A proline set in a surface helix marked this site on the target, an AAA+ ATPase domain-containing protein from a Nitrososphaerales archaeon. The binder was a 66-residue minibinder. All structures and changes in binding were predicted computationally, and none was confirmed by measurement.

Target sequence: MPRLQIKDLFGKRVVITGEVGTGKTRLLSKLIDEAALAYDSKVAVLDLAPEVQINPNTTVGASVKTYCKHLNQVNYLRPKVIYAPRVQGRNKEEVLNLASKNASTIEPLLVSLTSTPPDILFIDDLTIYLQAGKIDLLTTLISKVRTFIATAYKGKVLLDDKGSGLSELEDNMLKYLLNDSKLNILEVPL

Starting binder: MRMRPWSRKGGFSEPLVEFIIKIPVSEYLKNFEELLGVKVVYNPKEKAYEAYRDGELQRVIKAEPA

The proline, P108, lay against binder residues P5, F19, Y28, F32 and R59. The starting binder served as the first lead.

## Candidate 1

The replacements were I23->T and L36->W. Loop residue I23 had grazed the target's S115 and T116, while L36, in the binder's helix, had packed against E107 and V111. The model indicated severely impaired binding. No reliable pose emerged, possibly because tryptophan needed more room than leucine had occupied.

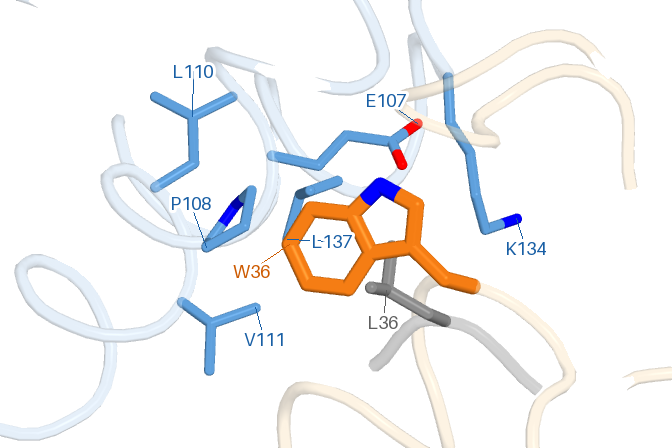
L36->W is overlaid on the lead's pose near E107 and V111, with the old side chain gray, the new one orange and target residues blue. Here and below, any dashes link polar atoms that lie close in one sampled model; the text follows the consensus of the predictions, so the two can differ.

## Candidate 2

L16->Y and E18->F altered a binder loop. L16 had formed a backbone-to-backbone hydrogen bond with target K80; E18 had no steady contact. Predicted association was strongly disfavored relative to the current lead. The binder could not be placed confidently, and either ring might have disturbed the loop.

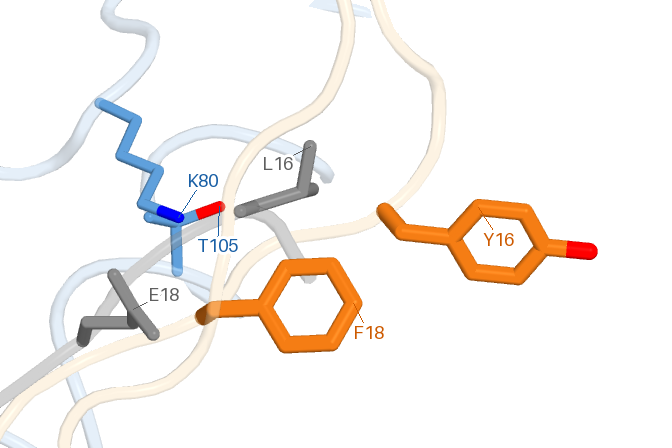
L16->Y and E18->F are overlaid on the lead's pose near K80 and T105.

## Candidate 3

V17->W changed a loop residue that had rested on target P79 and L109, and L36->F changed the contact with E107 and V111. The computed comparison put this candidate far behind the lead. Its pose was uncertain, perhaps because aromatic rings crowded spaces suited to smaller side chains.

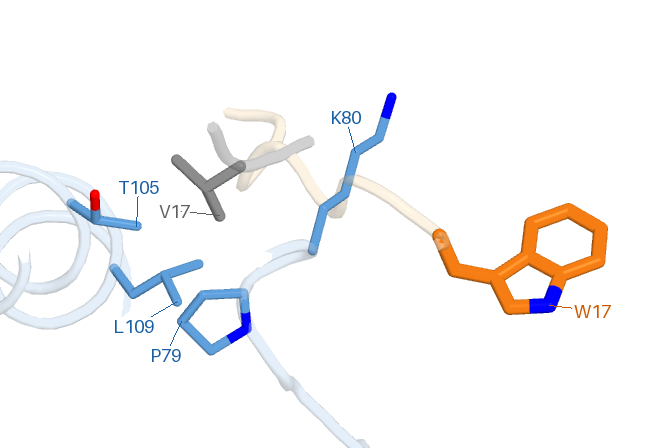
V17->W is overlaid on the lead's pose near P79 and L109.

## Candidate 4

E18->Y, at a position without steady contact, accompanied L35->W. Helix residue L35 had packed against target V111, T114 and L137. Modelled binding was greatly impaired. No dependable pose was found, though excess bulk at position 35 was a plausible cause.

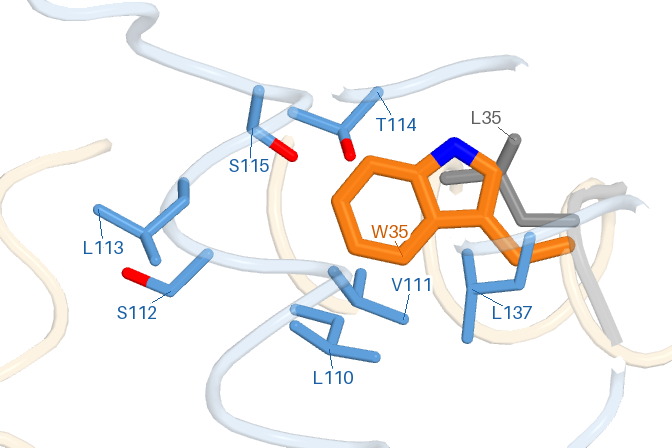
L35->W is overlaid on the lead's pose near V111, T114 and L137.

## Candidate 5

K9->L and L16->N both fell in loops. K9 had no steady contact, and L16 had bonded to target K80 through its backbone. For the binder carrying both, predicted association was favored, and it became the current lead.

N16 kept the K80 bond, added a backbone bond to V81, and packed against V81 and T105. L9 made no steady contact, and binder R59 stopped packing on S104. A compact polar residue probably helped the loop lie along the target's backbone, although its effect was not separated from that of L9.

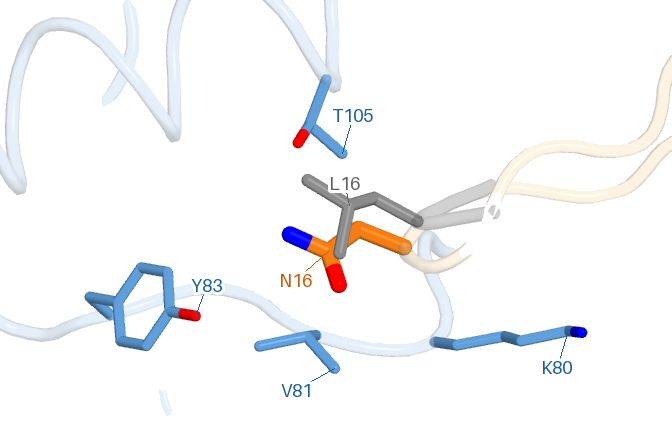
L16->N is shown with K80, V81 and T105.

## Candidate 6

E14->D and P15->Q changed loop residues that had brushed target K80. F19->Y changed a strand residue lying across P108, L109 and S112. The prediction was far worse than for the lead.

Y19 retained that packing and hydrogen-bonded to the P108 backbone. D14 grazed K101, Q15 still brushed K80, and binder L36 lost a contact with K134. These contacts did not explain so large a decline.

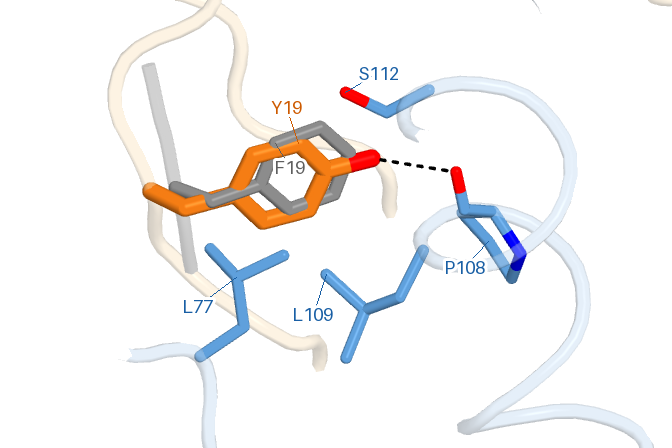
F19->Y is shown with P108, L109 and S112.

## Candidate 7

F19->L and L35->W were combined with K22->H. F19 had covered target P108, L109 and S112, L35 had met V111, T114 and L137, and loop residue K22 had skimmed N75 and T116. The model indicated sharply impaired binding. As with the earlier W35 candidate, no credible pose resulted, although losing the F19 ring could also have mattered.

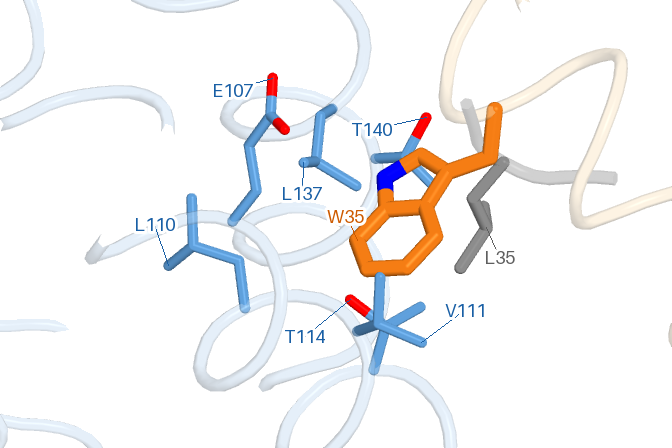
L35->W is overlaid on the lead's pose near V111, T114 and L137.

## Candidate 8

The replacements were I20->V, K22->D and R59->Y. I20 had no steady contact and K22 only marginal ones. Strand residue R59 had hydrogen-bonded to target S104, formed a salt bridge with E107 and packed on P108. Association was predicted to be favored over the lead, so all three were carried forward.

Y59 hydrogen-bonded to E107 and packed on P108, while binder S7 gained packing on S104. Neither V20 nor D22 made steady contact. Tyrosine may have suited this spot by offering a flat ring to the proline and a hydroxyl to the glutamate. Whichever replacement helped, the salt bridge was dispensable.

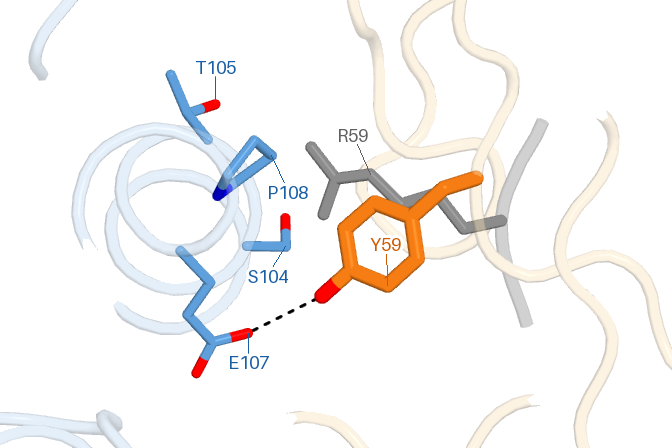
R59->Y is shown with S104, E107 and P108.

## Candidate 9

P5->R changed a strand residue resting on target P108. L35->D and L36->E changed the leucines spanning E107, V111, T114, K134 and L137. This candidate fell far below the lead in the calculation. It had no reliable pose, plausibly because charged groups are costly to bury against nonpolar surface.

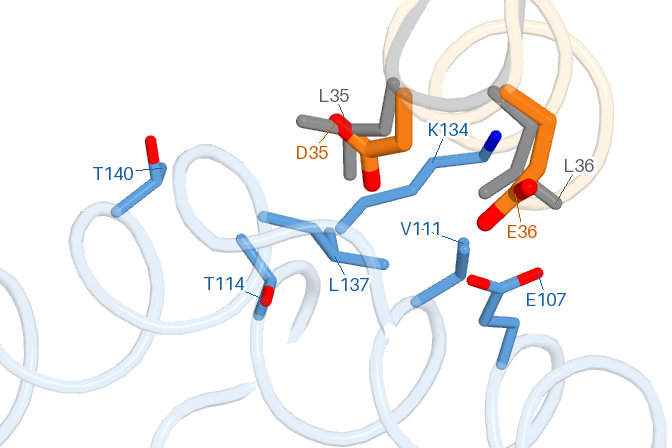
L35->D and L36->E are overlaid on the lead's pose near E107, V111 and L137.

## Candidate 10

Y28->T and L36->V both lay in the binder's helix. Y28 had hydrogen-bonded to the target's P108 backbone and packed on V111 and S112; L36 had touched E107, V111 and K134. Modelled binding was much poorer. The pose was unresolved. Both new residues were shorter and branched near the backbone, which could have cost reach and helix stability.

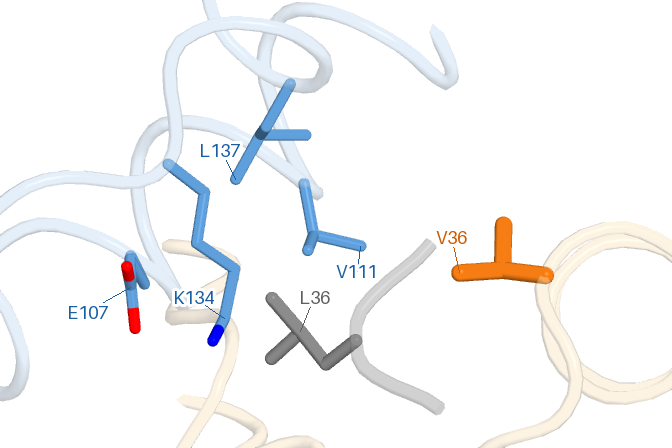
L36->V is overlaid on the lead's pose near E107, V111 and K134.

## Candidate 11

Y28->Q changed the same tyrosine, and F32->Y changed a helix residue packed against target P108 and V111. With this pair, predicted association was heavily disfavored.

Q28 hydrogen-bonded to S115 but had none of the tyrosine's contacts. Y32 kept its packing, while binder L35 lost L137 and L36 lost K134. The new polar contact apparently could not make up for these losses.

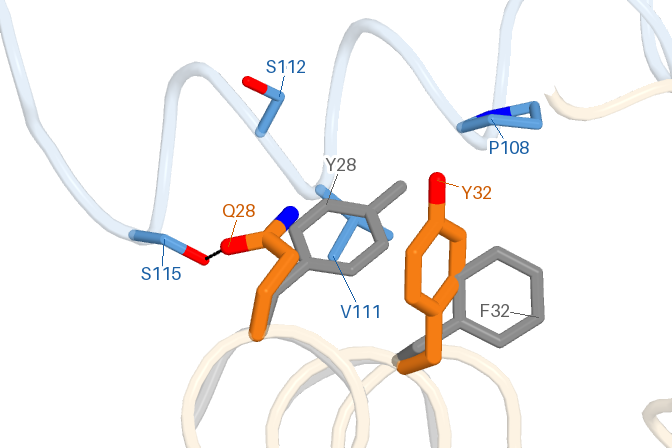
Y28->Q and F32->Y are shown with P108, V111, S112 and S115.

## Candidate 12

I21->Y, at a strand position grazing target S112, was paired with L36->V at the contact with E107, V111 and K134. The computed result was far inferior to the lead's.

Y21 still only grazed S112, and V36 scarcely reached the leucine's partners, suggesting that valine was too short. Binder Y59 gained packing on S104 and binder R53 no longer lay near the like charge of K134, but neither change compensated.

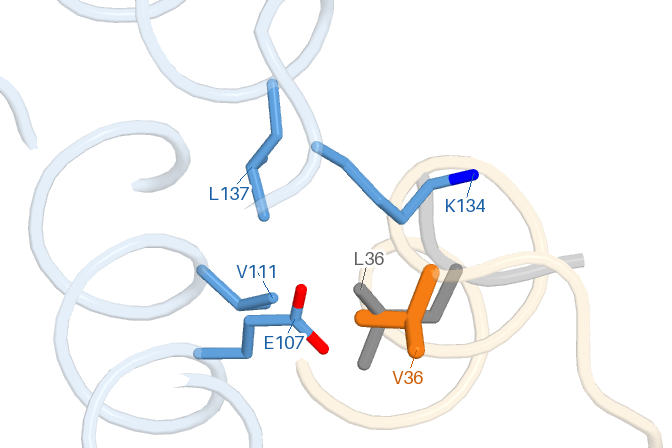
L36->V is shown with E107, V111 and K134.

## Candidate 13

V17->R, F19->W and F32->Y changed residues that had together covered target P108, L109, V111 and S112. The model indicated a large loss of binding. No trustworthy pose remained, and added charge, added bulk or both might have disrupted the nonpolar packing.

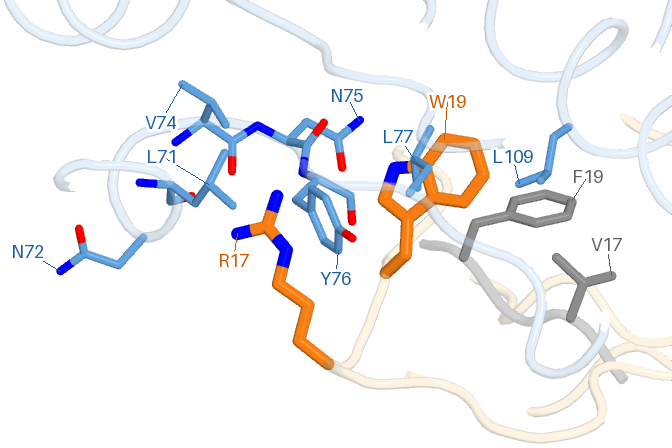
V17->R and F19->W are overlaid on the lead's pose near L77 and L109.

## Candidate 14

I23->T changed a light contact with target S115 and T116. F32->Y and L36->I changed residues that had packed on E107, P108, V111 and K134. Predicted association was strongly disfavored relative to the lead.

T23 grazed only T116, Y32 kept its partners, I36 lost K134, and binder Y59 gained packing on S104. Such modest differences left the outcome largely unexplained, though every candidate with Y32 had fared badly.

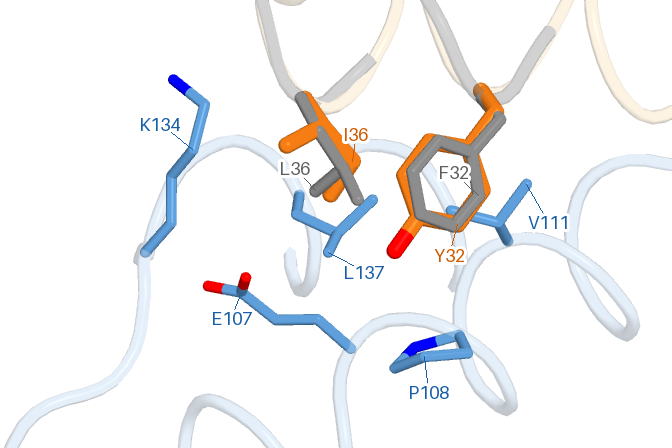
F32->Y and L36->I are shown with E107, P108 and V111.

## Candidate 15

F19->N and I21->V lay on the same strand, where F19 had covered target P108, L109 and S112, and I21 had brushed S112. The prediction placed this candidate far below the lead.

The pose shifted. N19 merely skimmed N75, V21 packed on S112, and binder S7 lost a hydrogen bond to S104. The phenyl ring had probably helped hold the binder in register.

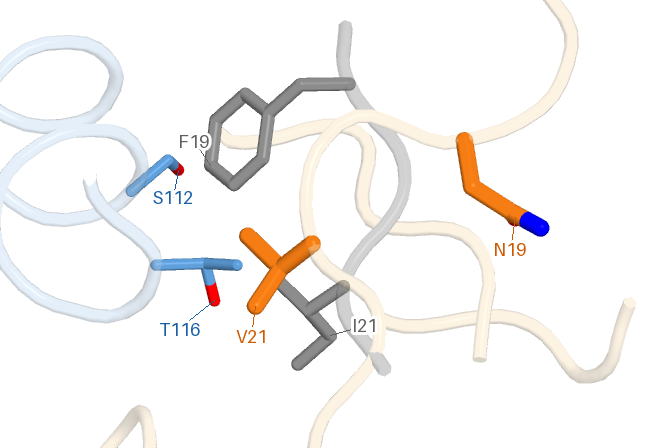
F19->N and I21->V are shown with S112 and T116, the old binder overlaid on the new pose.

## Candidate 16

F12->Y changed a loop residue grazing target Y83 and T105. F19->I and Y59->T changed rings that had packed on P108, with Y59 also bonding to E107. Modelled binding was impaired.

Y12 had no steady contact, I19 packed only on L109, and T59 hardly reached P108. Binder L9 gained K101 and L36 traded K134 for L137, while S7 lost its S104 bond. Uncovering the proline was a likely cause of the decline.

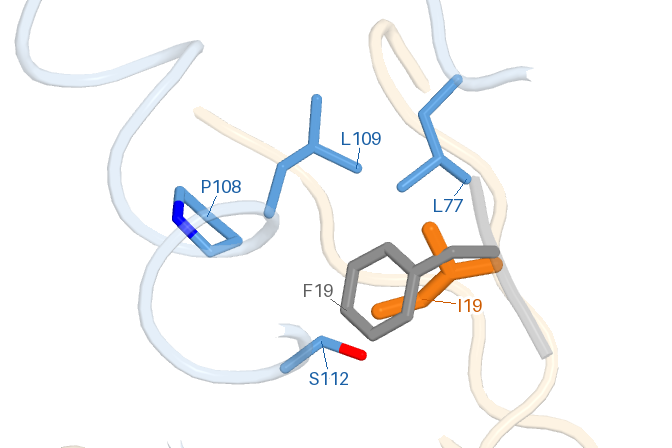
F19->I is shown with P108, L109 and S112.

## Candidate 17

W6->Y and S7->T lay in the first strand, and E34->K in the helix. Only S7 had steady contact, hydrogen-bonding to and packing on target S104. Predicted association was favored over the lead, and all three replacements were kept.

T7 packed on S104 without the hydrogen bond, Y6 and K34 made no steady contact, and binder L9 now packed on S100 and K101. Threonine, which suits strands, may have steadied this segment, but no replacement was tested alone.

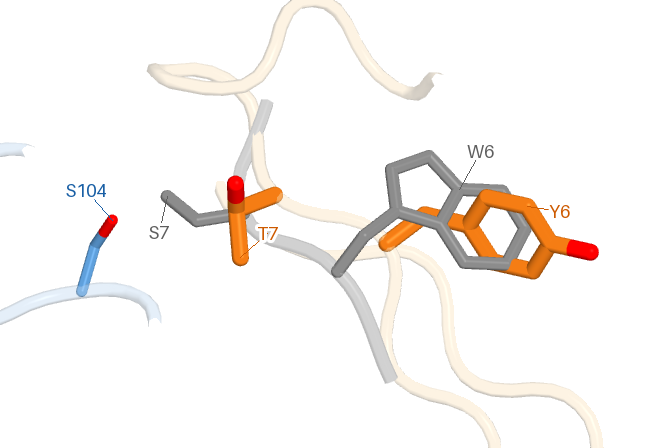
S7->T and W6->Y are shown with S104.

## What the predictions favored

Candidate 17 was the best overall, with a confidently modelled interface and far better predicted binding than the start. It carried W6->Y, S7->T, K9->L, L16->N, I20->V, K22->D, E34->K and R59->Y.

Final binder: MRMRPYTRLGGFSEPNVEFVIDIPVSEYLKNFEKLLGVKVVYNPKEKAYEAYRDGELQYVIKAEPA

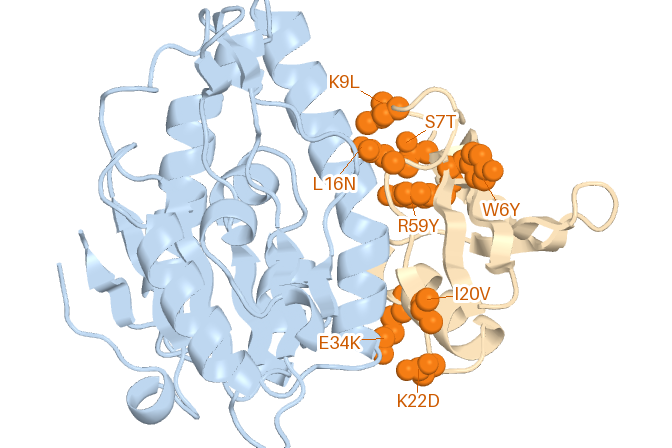
The final complex is shown with the target pale blue, the binder pale orange and the replaced side chains as orange spheres.

The predictions favored a close-fitting, largely nonpolar cover over target P108, L109 and V111. The binder supplied it with P5, V17, phenylalanines at 19 and 32, leucines at 35 and 36, and a tyrosine at 28 that also bonded to the P108 backbone. Around this core, they favored a small polar residue, N16, beside target K80, V81 and T105, and a tyrosine at 59 spanning E107 and P108. Binder T7 and L9 extended the packing toward S104, K101 and S100, and N31 kept its hydrogen bond to S115.

Since replacements always came in groups, these preferences were inferences. The changes to avoid appeared to be extra bulk or charge at binder positions 17, 35 and 36, shortening at 36, and any loss of the rings at 19 and 28. Even conservative replacements at 19, 32 and 36 occurred only in candidates predicted to bind less well.